Engineer: The target is a transposase, or possibly one domain of it, and the binder is a 67-residue minibinder with three helices.

Target sequence: MDILRHSYRKKGQIEFWFDEFPHSPAVLTPIRHYYFVRYVKWSRHDPPVTRKDLEKMEILANTMLGTLQDYRKRKAYKSPLS

Starting binder: SKKELKKLVKKTFVDFWRILGKKQGNEEDVIEWAEEKGEILGDAVVDGEEDAIETAEEVAEELARLQ

The predicted pose of the binder on its target:
């Protein structure tokens, strides 16, 4: 999965298009110190978006935006082994 | 109360993703996602974070459009 393009929206939100979902942009919003996917404008012309796909989308977006370390800290609480 | 607000925010977020998951045919998969993210969003809303409050409001608007 790779980012095709992105577009800035109002209020710090960013739309990302991914090569695996070219018709279904994901809308990311800043929360605390990182971005998360608040929804996907899913098209039935694309495959279903899975939980794994959503995690990849967030990793790619936060990597591009320079917030990946803060994103990973949200998961560091009690389960580095899961 | 903050507890009730968090529950409402989480429920709204999960309901949105449940509808999307039903349309996609993978409801159970996206519900696990939605529960985790809804918890994070709910905590941020009760802490008074304006980005989170606006996000929760926009999810509620999108939920209304899907219904």
């Amino acid at each position: 999965m790779d980012i095709l393009r992105h577009s800035y929206r109002k209020k710090g939100q960013i739309e990302f298009w991914f090569d695996e979902f070219p018709h279904s942009p994901a809308v990311l919003t800043p929360i605390r110190h990182y971005y998360f996917v608040r929804y996907v404008k899913w098209s039935r012309h694309d495959p279903p978006v899975t939980r794994k796909d959503l995690e990849k989308m967030e990793i790619l977006a936060n990597t591009m935006l320079g917030t990946l370390q803060d994103y990973r800290k949200r998961k560091a609480y009690k389960s580095p082994l899961s | 109360s903050k507890k009730e607000l968090k529950k409402l925010v989480k429920k709204t977020f999960v309901d949105f993703w449940r509808i999307l998951g039903k349309k996609q045919g993978n409801e159970e998969d996206v519900i696990e996602w939605a529960e985790e993210k809804g918890e994070i969003l709910g905590d941020a809303v009760v802490d008074g974070e304006e980005d989170a409050i606006e996000t929760a409001e926009e999810v509620a608007e999108e939920l209304a459009r899907l219904q």

What is the site like?

Analyst: It spans strands bearing the target's F36, V37, R38 and Y39, a helix with R51, L54 and E58, and loops with K11, R32 and W42. The structures and all effects on binding are computed judgments of a modelled interface, not measurements. Each design is built on, and compared with, the best so far, called the incumbent.

Engineer: What do W33K in binder helix 2 and E54W in helix 3 do?

Analyst: Predicted binding is weaker, so the start remains the incumbent. Binder W33 lies against the target's V37, R51 and L54, while lysine keeps only R51. E54W trades a salt bridge to target K11 for contact with R38. Either loss could matter.

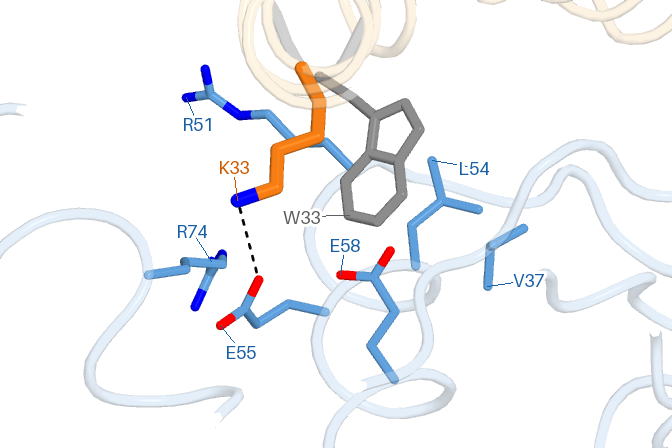
W33K beside target V37, R51 and L54, with the old side chain gray, the new one orange and target residues blue. Throughout, dashed lines are the polar contacts of just the one model drawn; a bond that most other predictions lack is treated as absent in the text.

Engineer: And W33Y with K37R, both in helix 2?

Analyst: This design comes out ahead in the prediction and becomes the incumbent. Tyrosine retains target R51 and L54 and adds hydrogen bonds to target E58 and the V37 backbone. Arginine preserves lysine's salt bridge to that glutamate while also leaning on target F36. Combining packing with polar bonds probably helps, though neither mutation can be credited alone.

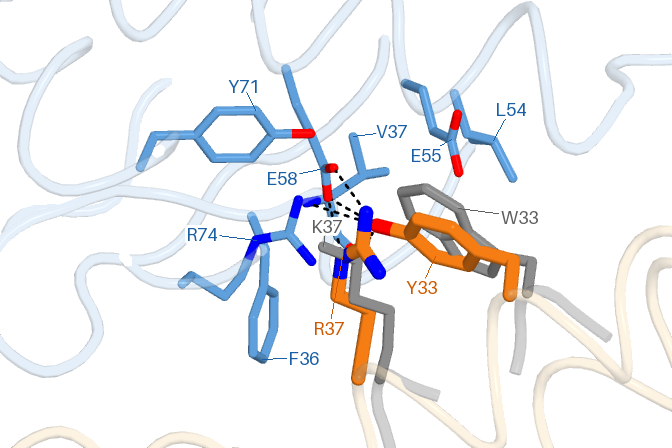
W33Y and K37R with target F36, V37, L54 and E58.

Engineer: What about W17Y in helix 1 and E32D in helix 2?

Analyst: They are expected to reduce affinity sharply. Binder W17 nestles among target V37, R38, Y39 and L54. Tyrosine hydrogen-bonds to the strand's backbone but packs only against R38, suggesting that polar bonds cannot replace the larger ring. The shorter D32 also loses the salt bridge to target R51.

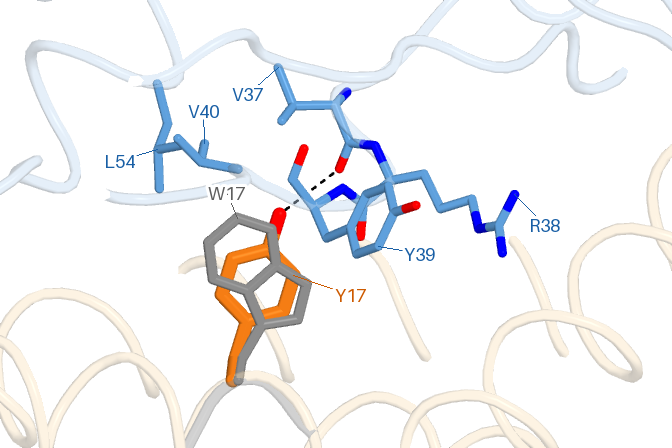
W17Y among target V37, R38, Y39 and L54.

Engineer: How do E54D and E62M in helix 3 fare?

Analyst: The pair is predicted to stabilize the complex, and both carry forward. Aspartate forms a salt bridge with target K11, which the incumbent's glutamate merely rests against. Binder E62 only grazes target R38, whereas methionine settles on Y39, a reasonable partner for a flexible nonpolar chain.

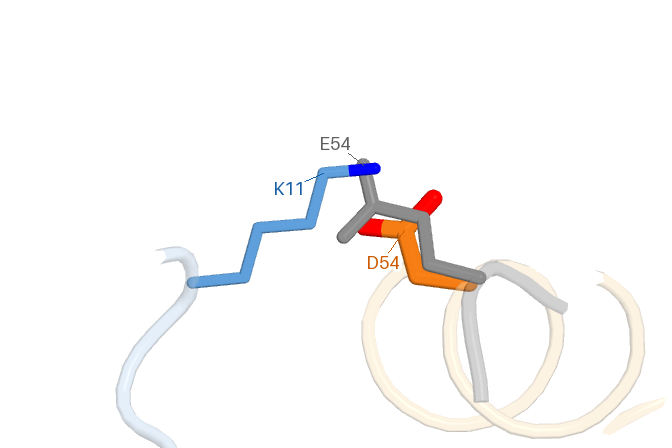
E54D next to target K11.

Engineer: What happens with F16K in helix 1 and V59M in helix 3?

Analyst: The design is predicted to bind more weakly. Lysine gives up phenylalanine's contact with target Y39 and finds no lasting partner, while methionine scarcely meets target R38, where valine sits snugly. The salt bridge from binder D54 to target K11 also goes.

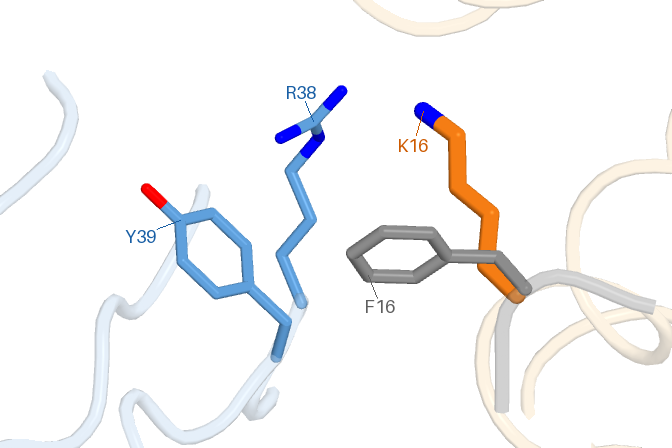
F16K near target R38 and Y39.

Engineer: And Q24R in helix 1 with E58D in helix 3?

Analyst: That comes out behind in the prediction. Binder Q24 fits against target W42, P48 and V49 and hydrogen-bonds to the V49 backbone. Arginine keeps W42 but bonds to the backbone of S43 and D46 instead, perhaps a poorer hold on this loop. Binder D58 still pairs with target R38 and gains a salt bridge to K11, but binder D54 loses its own.

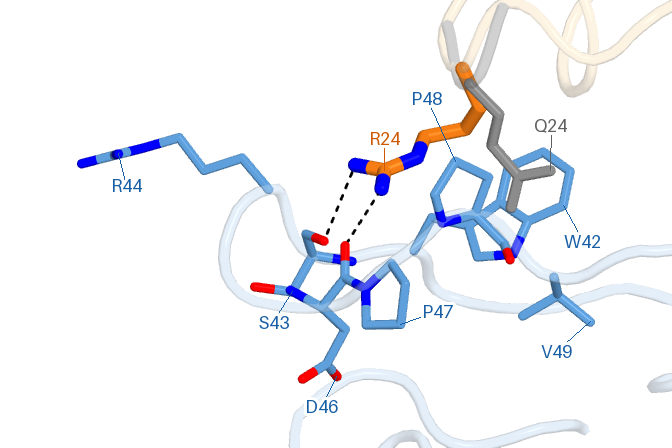
Q24R along target W42, S43, D46, P48 and V49.

Engineer: What about E4K, F16L and K23R, all in helix 1?

Analyst: Together they are expected to enhance affinity, giving a new incumbent. The contacts do not readily explain it. Position 4 has no stable partner either way, leucine touches target Y39 less than phenylalanine does, and arginine rests on target W42 just as lysine does. Elsewhere, binder A44 regains contact with target I31.

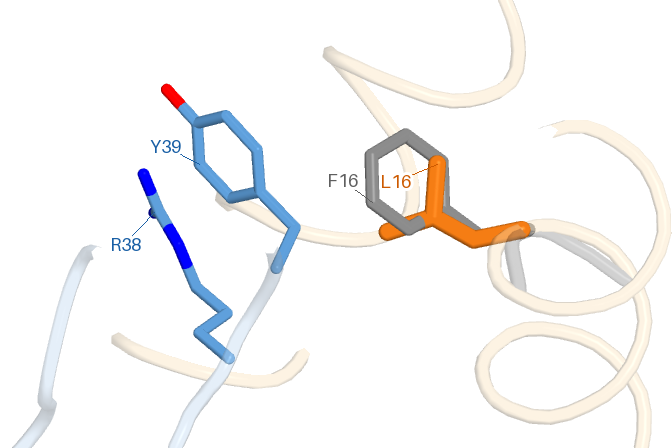
F16L beside target R38 and Y39.

Engineer: How do Y33F and R37Y in helix 2 compare?

Analyst: Predicted binding weakens. Phenylalanine maintains the packing but lacks the hydroxyl for bonding to target E58 and the V37 backbone. Binder Y37 keeps target F36 and hydrogen-bonds to E58 and R74, yet cannot form arginine's salt bridge. This patch seems to want more than aromatic surface.

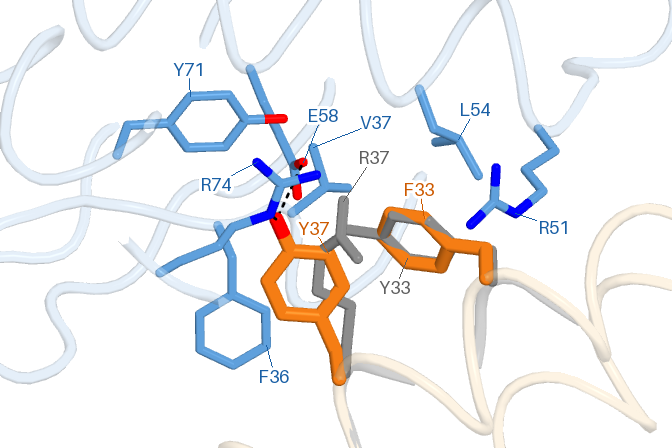
Y33F and R37Y with target F36, V37, E58 and R74.

Engineer: And E39Q in helix 2 with D51N in helix 3?

Analyst: Predicted binding is essentially unchanged, so the incumbent stays. Glutamine drops a marginal contact with target K78, and asparagine sits on target P30 as aspartate does. Neither negative charge appears important.

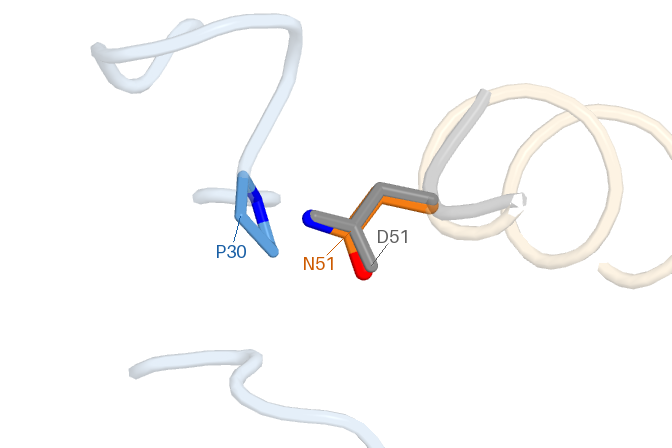
D51N beside target P30.

Engineer: What do E32A in helix 2 and D51L in helix 3 do?

Analyst: They are predicted to destabilize the complex greatly. Alanine still touches target R51 but has no charge to pair with it. Leucine only brushes target K11 and P30, so greater hydrophobicity brings no better packing. Their separate costs are unknown.

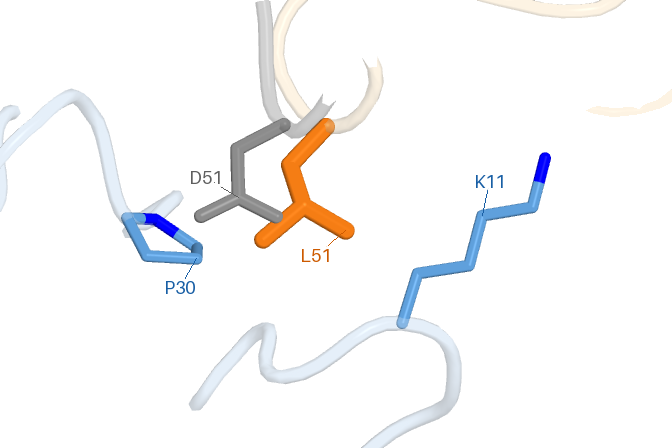
D51L near target K11 and P30.

Engineer: What about Q24Y in helix 1 and T55Y in helix 3?

Analyst: This design falls far behind in the prediction. Binder Y24 keeps target W42 and V49, exchanging P48 for V40. Y55 loses threonine's hydrogen bond to target T29, and binder W17 loses both its packing and its backbone bond with target R38. The added bulk may disturb the fit along the strands.

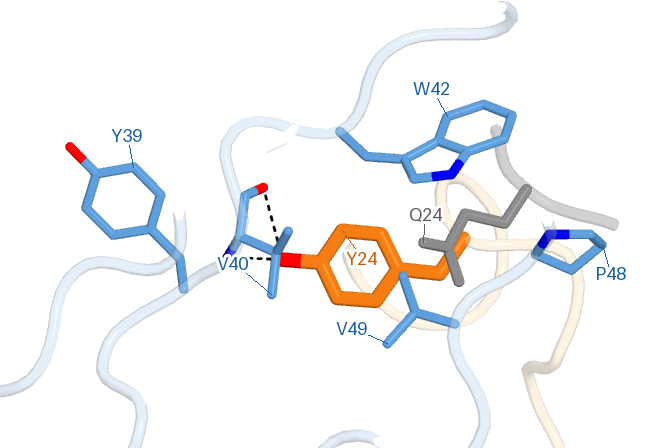
Q24Y among target V40, W42, P48 and V49.

Engineer: And Y33A, E36P and R37L in helix 2?

Analyst: Predicted binding is much weaker, and the binder sits differently on the target. Alanine loses all of tyrosine's contacts, and leucine keeps target F36 without the salt bridge to E58. Proline removes an acid near target E55, but it also tends to disrupt helices, which may contribute.

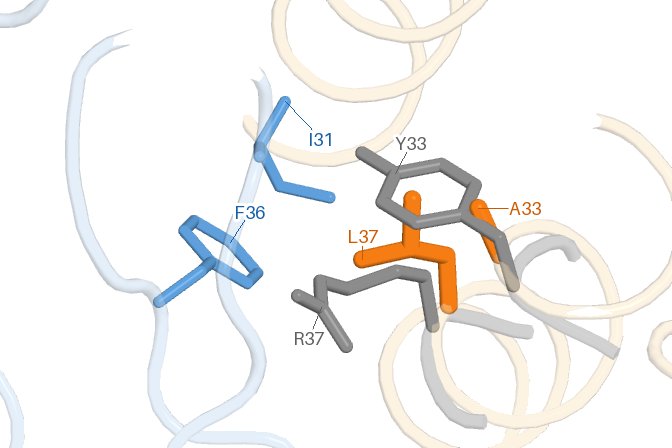
Y33A and R37L near target I31 and F36, with the old binder overlaid on the new pose.

Engineer: How about R23M, Y33H and D51G, one in each helix?

Analyst: These mutations are expected to lower affinity. Methionine maintains contact with target W42. Histidine holds the target's L54 and V37 backbone but loses R51 and E58. Glycine gives up target P30 and may also loosen helix 3.

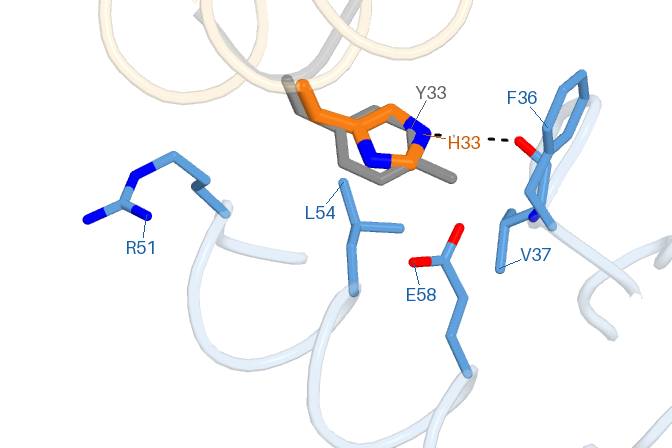
Y33H with target V37, R51, L54 and E58.

Engineer: What follows from A44R in helix 2 with T55Y in helix 3?

Analyst: The modelled complex is far less stable. Arginine keeps alanine's contact with target I31 and adds a bond to the P30 backbone. Tyrosine, however, loses target T29 and hardly reaches R38, and binder W17 again loses its packing against R38. Larger residues may fit this face poorly.

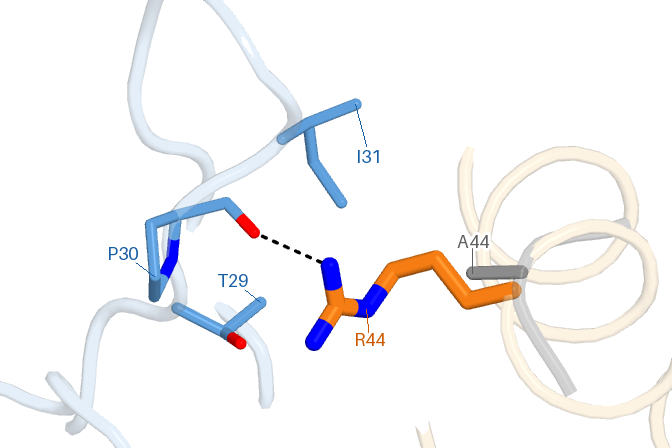
A44R by target T29, P30 and I31, with the old binder overlaid on the new pose.

Engineer: And W17V, R37I and T55Y, across the three helices?

Analyst: The design is predicted to bind far more weakly. Valine surrenders nearly all of tryptophan's contacts, and isoleucine keeps target F36 but cannot pair with E58. Tyrosine hydrogen-bonds to the target's K11 backbone in place of T29. Any of these could contribute.

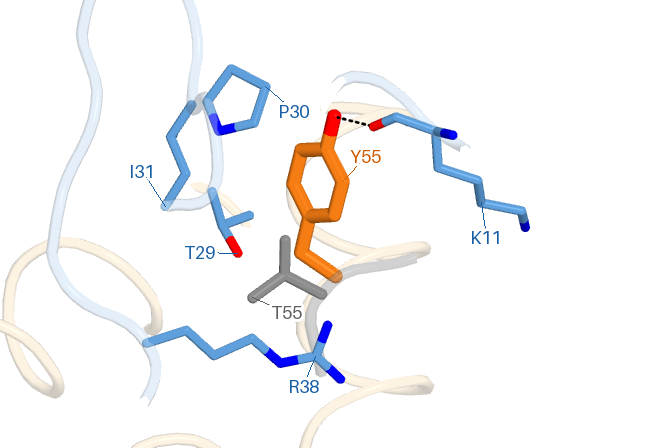
T55Y among target K11, T29, P30 and R38.

Engineer: What about L20F in helix 1, A44V in helix 2 and E49L in the following loop?

Analyst: Expected affinity drops steeply. Phenylalanine lies against target V40, W42 and V49, where L20 makes little contact, and valine adds target R32 to I31. But L49 forfeits glutamate's salt bridge to R32, and binder T55 loses its bond to target T29. The extra packing apparently cannot compensate, or itself shifts the fit.

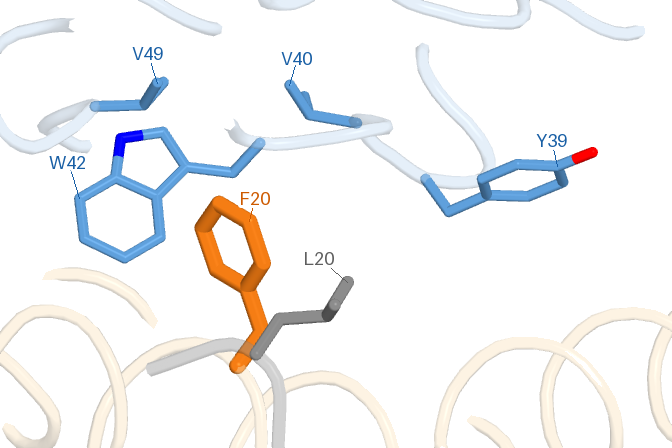
L20F beside target V40, W42 and V49.

Engineer: Which design is best overall?

Analyst: The incumbent carrying E4K, F16L, K23R, W33Y, K37R, E54D and E62M. Its predicted binding is far stronger than the start's, and its interface is modelled with confidence.

Final binder: SKKKLKKLVKKTFVDLWRILGKRQGNEEDVIEYAEERGEILGDAVVDGEEDAIDTAEEVAEMLARLQ

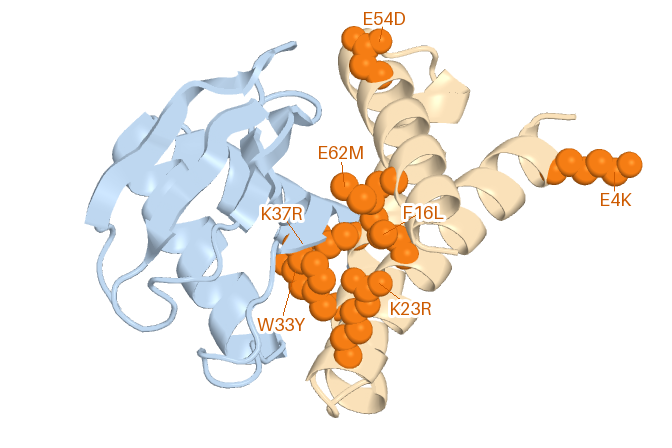
The final complex, with the target pale blue, the binder pale orange and side chains that differ from the start as orange spheres.

Engineer: So what does this target want from a binder?

Analyst: The predictions favor packing combined with well-placed polar bonds, although the mutations come in groups, so single-position preferences are inferences. At the center, they favor tryptophan at binder position 17, spanning target V37 to Y39 and L54. Beside it, they favor tyrosine at 33 and arginine at 37, which both pack against the target and bond to its E58.

Around these, the favored binder has Q24 holding the target's V49 backbone, a compact T55 bonding to target T29, a small A44 against target I31 and a nonpolar M62 on target Y39. Acids answer the target's positive charges: binder E32 meets R51, D47 and E49 meet R32, D54 meets K11, and E58 meets R38. Neutral amides appear tolerated at binder positions 39 and 51.

The predictions disfavor designs that shrink binder W17, remove the hydroxyl from Y33, strip the charge from positions 32, 37 or 49, or put tyrosine at 55. Proline or glycine within the helices also accompanies weaker predicted binding, as does added bulk that comes at the expense of existing hydrogen bonds and salt bridges.